Student: What surface of the target does this nanobody cover?

The target, Synchytrium transcription factor Pcc1: MTSNASLPYKAELHIPFPTSRQAHIARTVLQVDKDPRPSESNKELAVLDGNVLHVIYRANSLKLARAAVNGFMDHVILVIQTLESFDDEAAI

The starting nanobody: QVQLVESGGGLVQAGGSLRLSCAASGFYVENAINAWYRQAPGKEREWVAAILAGWGYTKYADSVKGRFTISRDNAKNTVYLQMNSLKPEDTAVYYCYVLGASKYWGQGTQVTVSA

This is the structural model for those sequences.
């Protein structure tokens, strides 16, 4: 059993998307990377205010928290770039 | 481990049809952005069609709209590209693309459309 005390390092991100549809697509894609070792880290994702992806990472070390956030942000960039490559004016 | 296995390419005459398949393992296709890209010799790889995570909204490049249909079969964990009314300009290597935990590309399947 893990708790916030055993995962003391927290990172919180708020990532606005142009539309609610894009925010929910992003949450679905980014959520698939569940950490198989929840005793070392976990993440929680939700869509707030219709179009903001809210992310909480917790980890048992600062090094792990930093690595997780960096990898997550790289993944977010890929999602945004991929969605933008498909968008045209008629599709929005 | 993610694997993508493409199939269904080949030689076809203009006006004909082909169906490409991208069988996936290591993730659920409904939780990823799935797309097809193509690359003709000497040209940059270009996007063709996408089926988005979750509800499965589809999008198409203007050059294929009305002729190509992307779909997915969640039970078989496979994404398809139905290509109808093929033109010589559709000749290219077609790649399936997945954006899930990371970005993944298939090995590509050749589609050749003869006049």
């Amino acid at each position: 059993m893990t708790s916030n005390a055993s995962l003391p390092y927290k990172a919180e991100l708020h990532i606005p998307f142009p539309t609610s549809r894009q925010a929910h697509i992003a949450r679905t894609v980014l959520q698939v990377d569940k950490d198989p070792r929840p005793s070392e880290s976990n993440k929680e994702l939700a869509v707030l205010d219709g179009n903001v992806l809210h992310v909480i990472y917790r980890a048992n070390s600062l090094k792990l928290a930093r690595a997780a956030v960096n990898g997550f942000m790289d993944h977010v960039i890929l999602v945004i770039q991929t969605l933008e490559s498909f968008d045209d004016e008629a599709a929005i | 481990q993610v694997q993508l296995v493409e199939s269904g390419g080949g030689l076809v005459q203009a006006g004909g049809s082909l169906r490409l398949s991208c069988a996936a393992s290591g993730f659920y296709v409904e939780n990823a952005i799935n797309a097809w890209y193509r690359q003709a010799p000497g040209k940059e790889r270009e996007w063709v069609a996408a089926i988005l995570a979750g509800w499965g909204y589809t999008k198409y490049a203007d050059s294929v709209k009305g002729r190509f249909t992307i779909s997915r079969d969640n039970a078989k964990n496979t994404v398809y590209l139905q290509m109808n009314s093929l033109k010589p300009e559709d000749t290219a290597v077609y790649y399936c693309y997945v954006l899930g935990a990371s970005k993944y590309w298939g090995q590509g399947t050749q589609v050749t459309v003869s006049a």

Tutor: A largely hydrophobic, helical face that includes target Ile25, Val29, Leu78, Val79, Leu83 and Phe86. Numbering is sequential along each chain, with no antibody scheme. All structures and binding changes here are computed, not measured. Each mutant is built on, and compared with, the best design so far: the template.

Student: Up, down or flat: binding after N31M/L99I?

Tutor: Sharply down, in the prediction. In the template, binder Asn31 touches target Val32, and binder Leu99 rests against target Leu78, Val79 and Thr82. Isoleucine branches nearer the backbone and may fit poorly, but the mutant has no reliable pose, and either swap could be responsible.

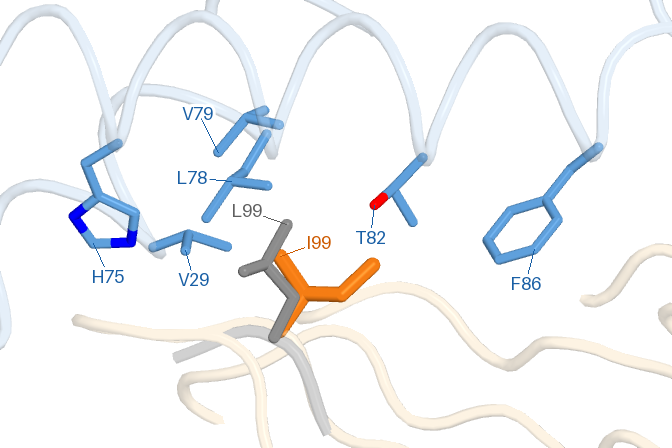
L99I laid onto the template's pose near target Leu78, Val79 and Thr82, with the old side chain gray, the new orange and target residues blue. These views use one predicted model apiece and draw its polar contacts as dashes; only those that persist from model to model count as bonds in the text.

Student: True or false: Y97E/G100A changes binding very little.

Tutor: False; predicted binding deteriorates. Binder Tyr97 lies against target Thr82 and hydrogen-bonds to it; glutamate does neither. Binder position 100 trades a backbone hydrogen bond to target His75 for contact with Val32. Despite gains elsewhere, binder Ile33 and Ala35 lose target Phe86, suggesting a loosened hydrophobic core.

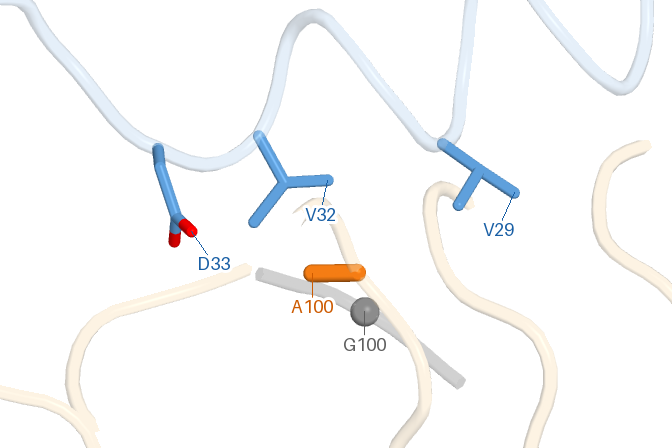
G100A beside target Val29, Val32 and Asp33.

Student: True or false: the I33L/A50V mutant binds less tightly than the template.

Tutor: True, far less tightly as modelled. Binder Ile33 spans target Ile25, Val29, Leu83 and Phe86, and binder Ala50 meets that same phenylalanine. Reshaping one and enlarging the other may crowd the ring, though there is no trustworthy pose to check.

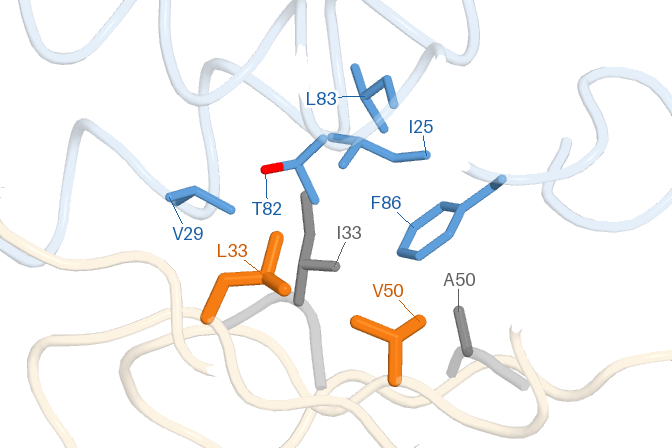
I33L/A50V with target Ile25, Val29, Leu83 and Phe86.

Student: Does binding go up, down or stay flat after Y28S/G100S?

Tutor: Up, by prediction, and this becomes the template. Binder position 28 has no stable target contact before or after. Binder Ser100 gives up glycine's backbone bond to target His75 and only grazes Val29 and Val32. These contacts don't explain the gain.

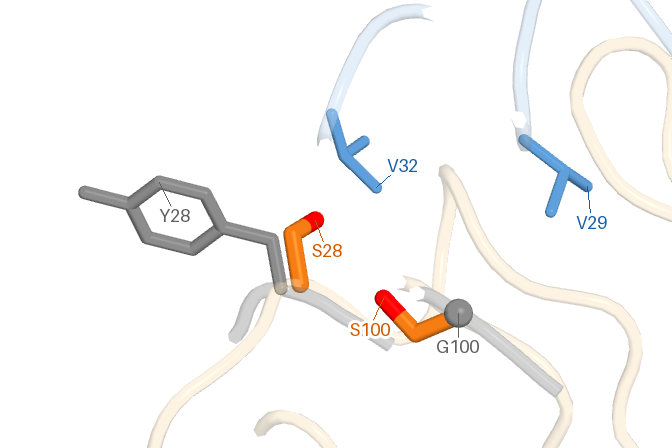
Y28S/G100S with target Val29 and Val32.

Student: True or false: I33W makes little difference to binding.

Tutor: False; computed binding deteriorates greatly, leaving no dependable pose. Binder Ile33 nestles among target Ile25, Val29, Leu83 and Phe86. Tryptophan is hydrophobic too, but probably too bulky for that space.

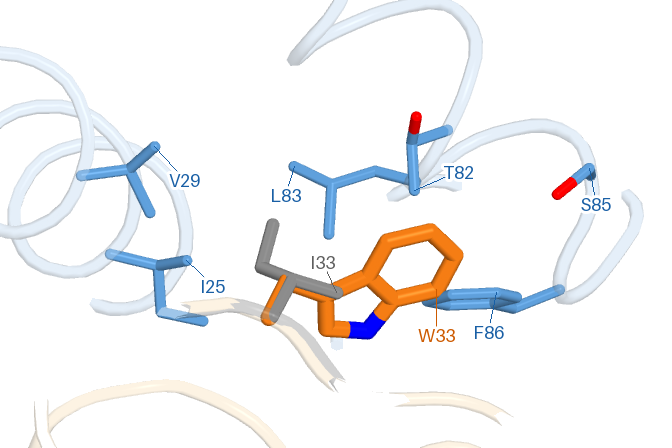
I33W laid onto the template's pose among target Ile25, Val29, Leu83 and Phe86.

Student: True or false: N31I/G54H binds less tightly than the template.

Tutor: True, it is predicted to bind less tightly. Binder Ile31 keeps asparagine's current contact with target Thr28 and adds Val32, while binder His54 loses glycine's faint touch on that threonine. The cause is unclear, but added hydrophobic contact evidently guarantees nothing.

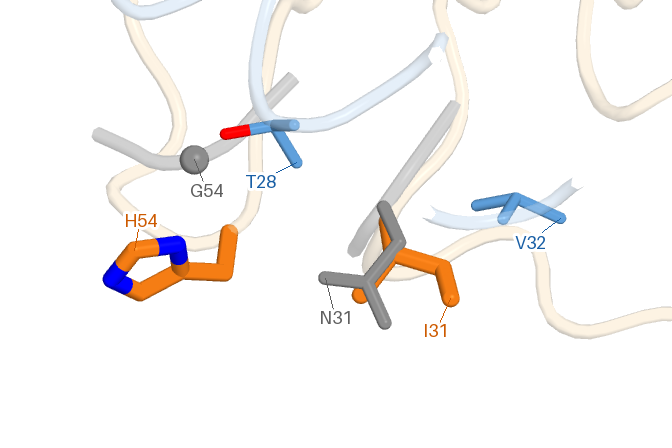
N31I/G54H near target Thr28 and Val32.

Student: Up, down or flat after Y97Q/S100A?

Tutor: Far down, as modelled, with no convincing pose. In the template, binder Tyr97 bonds to target Thr82, and binder Ser100 brushes target Val29 and Val32. Glutamine can hydrogen-bond but lacks the ring's packing surface, which may matter, though the swaps aren't separated here.

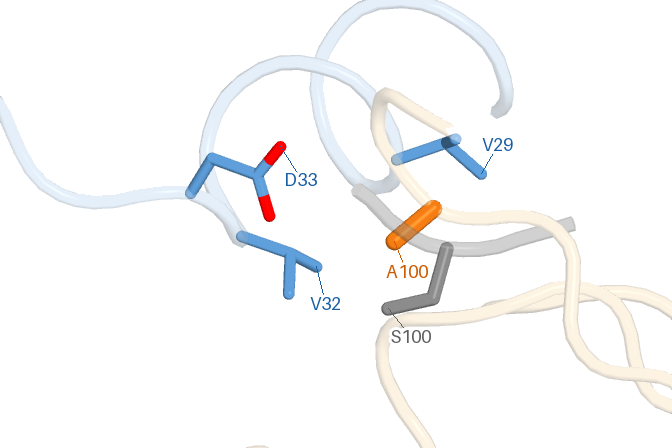
S100A beside target Val29, Val32 and Asp33.

Student: True or false: Y97L alone changes binding very little.

Tutor: False; predicted binding falls steeply, and the pose becomes uncertain. Leucine cannot supply tyrosine's hydrogen bond to target Thr82. Taken with the glutamate and glutamine mutants, this suggests the position needs tyrosine's combination of ring, reach and hydroxyl.

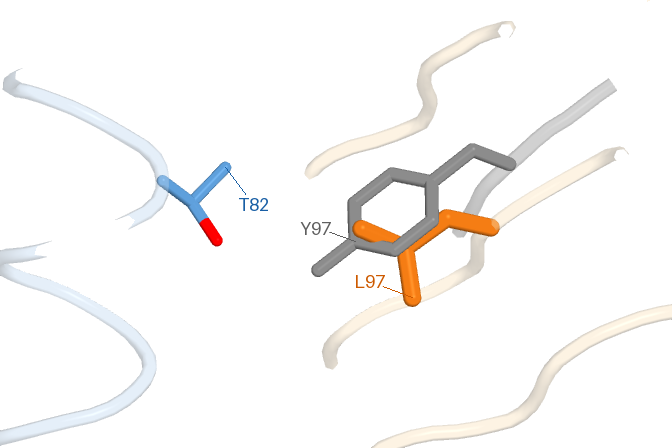
Y97L beside target Thr82.

Student: True or false: I33S/S100W binds less tightly than the template.

Tutor: False; computed binding is roughly equal, and the template stays. The pose differs, however. Binder Ser33 leaves isoleucine's hydrophobic patch to hydrogen-bond with target His75, while binder position 100 shifts from skimming target Val29 and Val32 to skimming Asp33 and Lys34. So this doesn't show that serine suits the original pose.

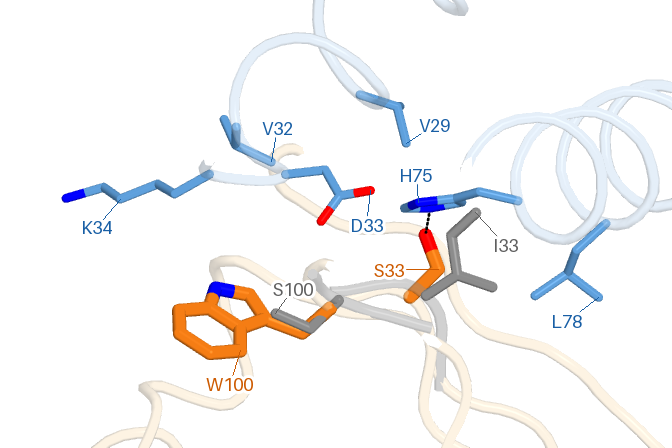
I33S/S100W, with the old binder laid onto the new pose, near target Asp33, Lys34 and His75.

Student: Binding after G54N: up, down or flat?

Tutor: Flat in the prediction, so the swap isn't kept. Either residue only grazes target Thr28. Binder Ile33, Tyr37 and Trp55 pick up target Thr82, Ser85 and His24 respectively, while binder Ala53 loses target Thr28, with no apparent net benefit.

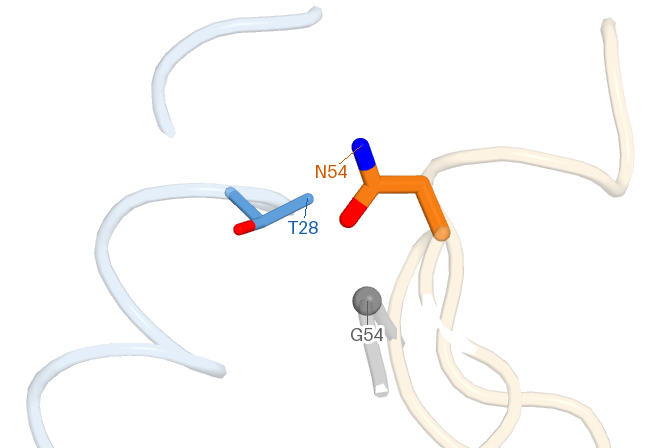
G54N beside target Thr28.

Student: True or false: A35P/L52W leaves binding much the same.

Tutor: False; modelled binding deteriorates severely, and no pose is credible. Binder Ala35 and Leu52 both lie against target Phe86, with the leucine also reaching target Ile25. Proline could distort the binder's strand, or tryptophan could overfill the space around the ring.

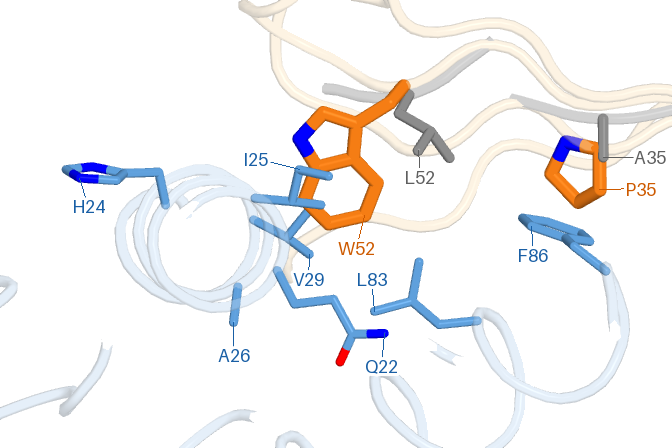
A35P/L52W laid onto the template's pose near target Ile25, Leu83 and Phe86.

Student: True or false: the A101P mutant binds less tightly than the template.

Tutor: False; it is predicted to bind more tightly and becomes the template. Alanine's backbone bond to target His75 gives way to proline packing against target Val29, Leu30, Asp33 and His75, while binder Ser102 now hydrogen-bonds to that histidine. The ring plausibly fills space and stiffens the CDR3 loop.

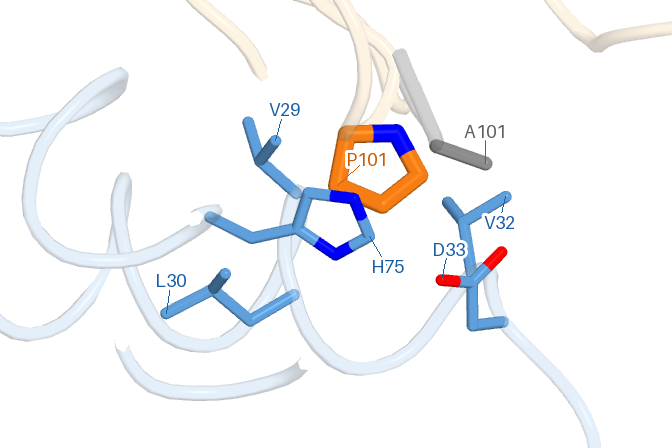
A101P among target Val29, Leu30, Asp33 and His75.

Student: Up, down or flat with Y57L/S100G?

Tutor: Far down, by prediction. Binder Leu57 still touches target Arg21, as tyrosine does, and binder Gly100 brushes only target Val29. Despite some new packing, the binder loses Lys59's salt bridge to target Asp87, Pro101's contact with target Val29 and Ser102's bond to target His75. Those indirect losses may explain the drop.

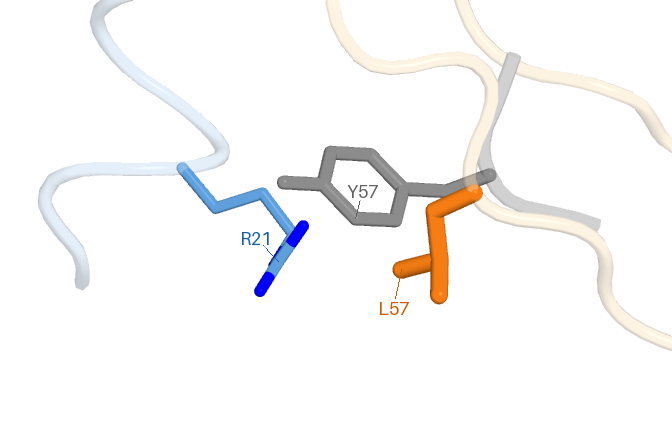
Y57L beside target Arg21.

Student: True or false: S100G/K103R hardly changes binding.

Tutor: False; computed binding weakens. Binder Gly100 regains its backbone bond to target His75, and binder Arg103 meets target Leu78 more fully than lysine. Yet binder Lys59 again loses its salt bridge, and binder Pro101 loses target Val29 and Asp33. The shared glycine may reposition the loop, though neither mutant isolates it.

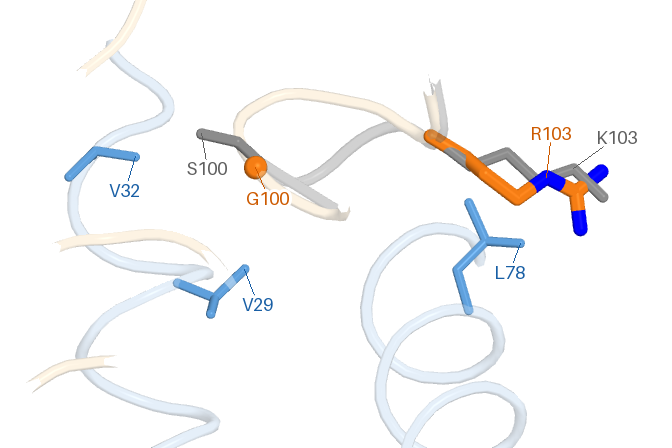
S100G/K103R with target Val29, Val32 and Leu78.

Student: True or false: W55D/T58I binds less tightly than the template.

Tutor: False; predicted binding is tighter, and both swaps carry forward. Binder Trp55 has no lasting target contact, whereas aspartate forms a salt bridge with target Arg21. Binder position 58 makes no steady contact either way. Charge pairing is a plausible reason, but the swaps are only seen together.

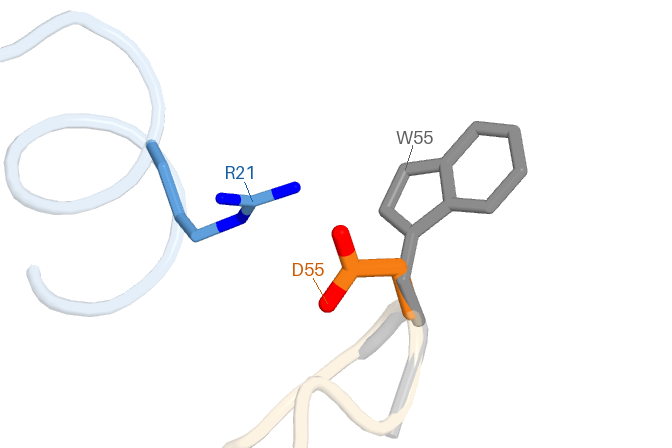
W55D beside target Arg21.

Student: Up, down or flat: binding after V29I/A32S?

Tutor: Down, as modelled. Binder position 29 stays off the target, and binder position 32 still just brushes target Val29. Binder Leu99 gains that valine, but binder Ile33 and Leu52 lose target Leu83. Changes within CDR1 may therefore disturb the core indirectly.

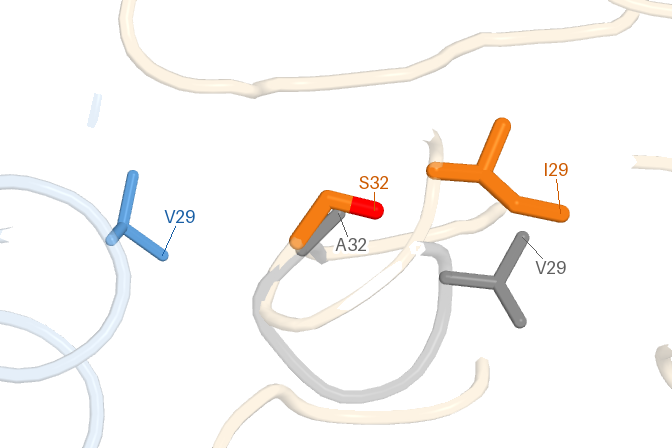
V29I/A32S with target Val29.

Student: Which design comes out best?

Tutor: The one carrying Y28S/W55D/T58I/G100S/A101P. It is predicted to bind far better than the start, with a confidently modelled interface.

Its sequence: QVQLVESGGGLVQAGGSLRLSCAASGFSVENAINAWYRQAPGKEREWVAAILAGDGYIKYADSVKGRFTISRDNAKNTVYLQMNSLKPEDTAVYYCYVLSPSKYWGQGTQVTVSA

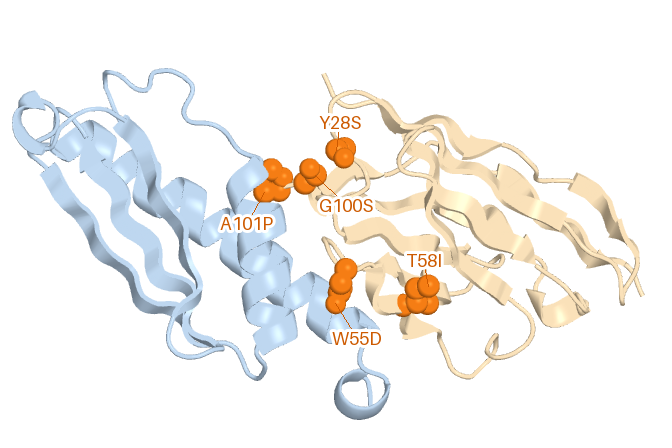
The whole final complex, with the target pale blue, the binder pale orange and side chains that differ from the start as orange spheres.

Student: So what does this target want from a binder?

Tutor: The predictions favor a closely fitted hydrophobic core. Binder Ile33 and Leu52 cover target Ile25, Leu83 and Phe86, while the binder's small Ala35 and Ala50 and aromatic Trp47 surround that phenylalanine. Alongside, they favor binder Tyr97 bonding to target Thr82, and binder Leu99 against target Leu78 and Val79.

Around that core, the favored binder has serine at 100, proline at 101 for packing, and Ser102 bonding to target His75. Its acidic Asp55 and aromatic Tyr57 meet target Arg21.

The predictions argue against extra bulk around target Phe86, against replacing binder Tyr97 and, less certainly, against restoring glycine at binder position 100. Judge any new contact by what the rest of the interface gives up for it.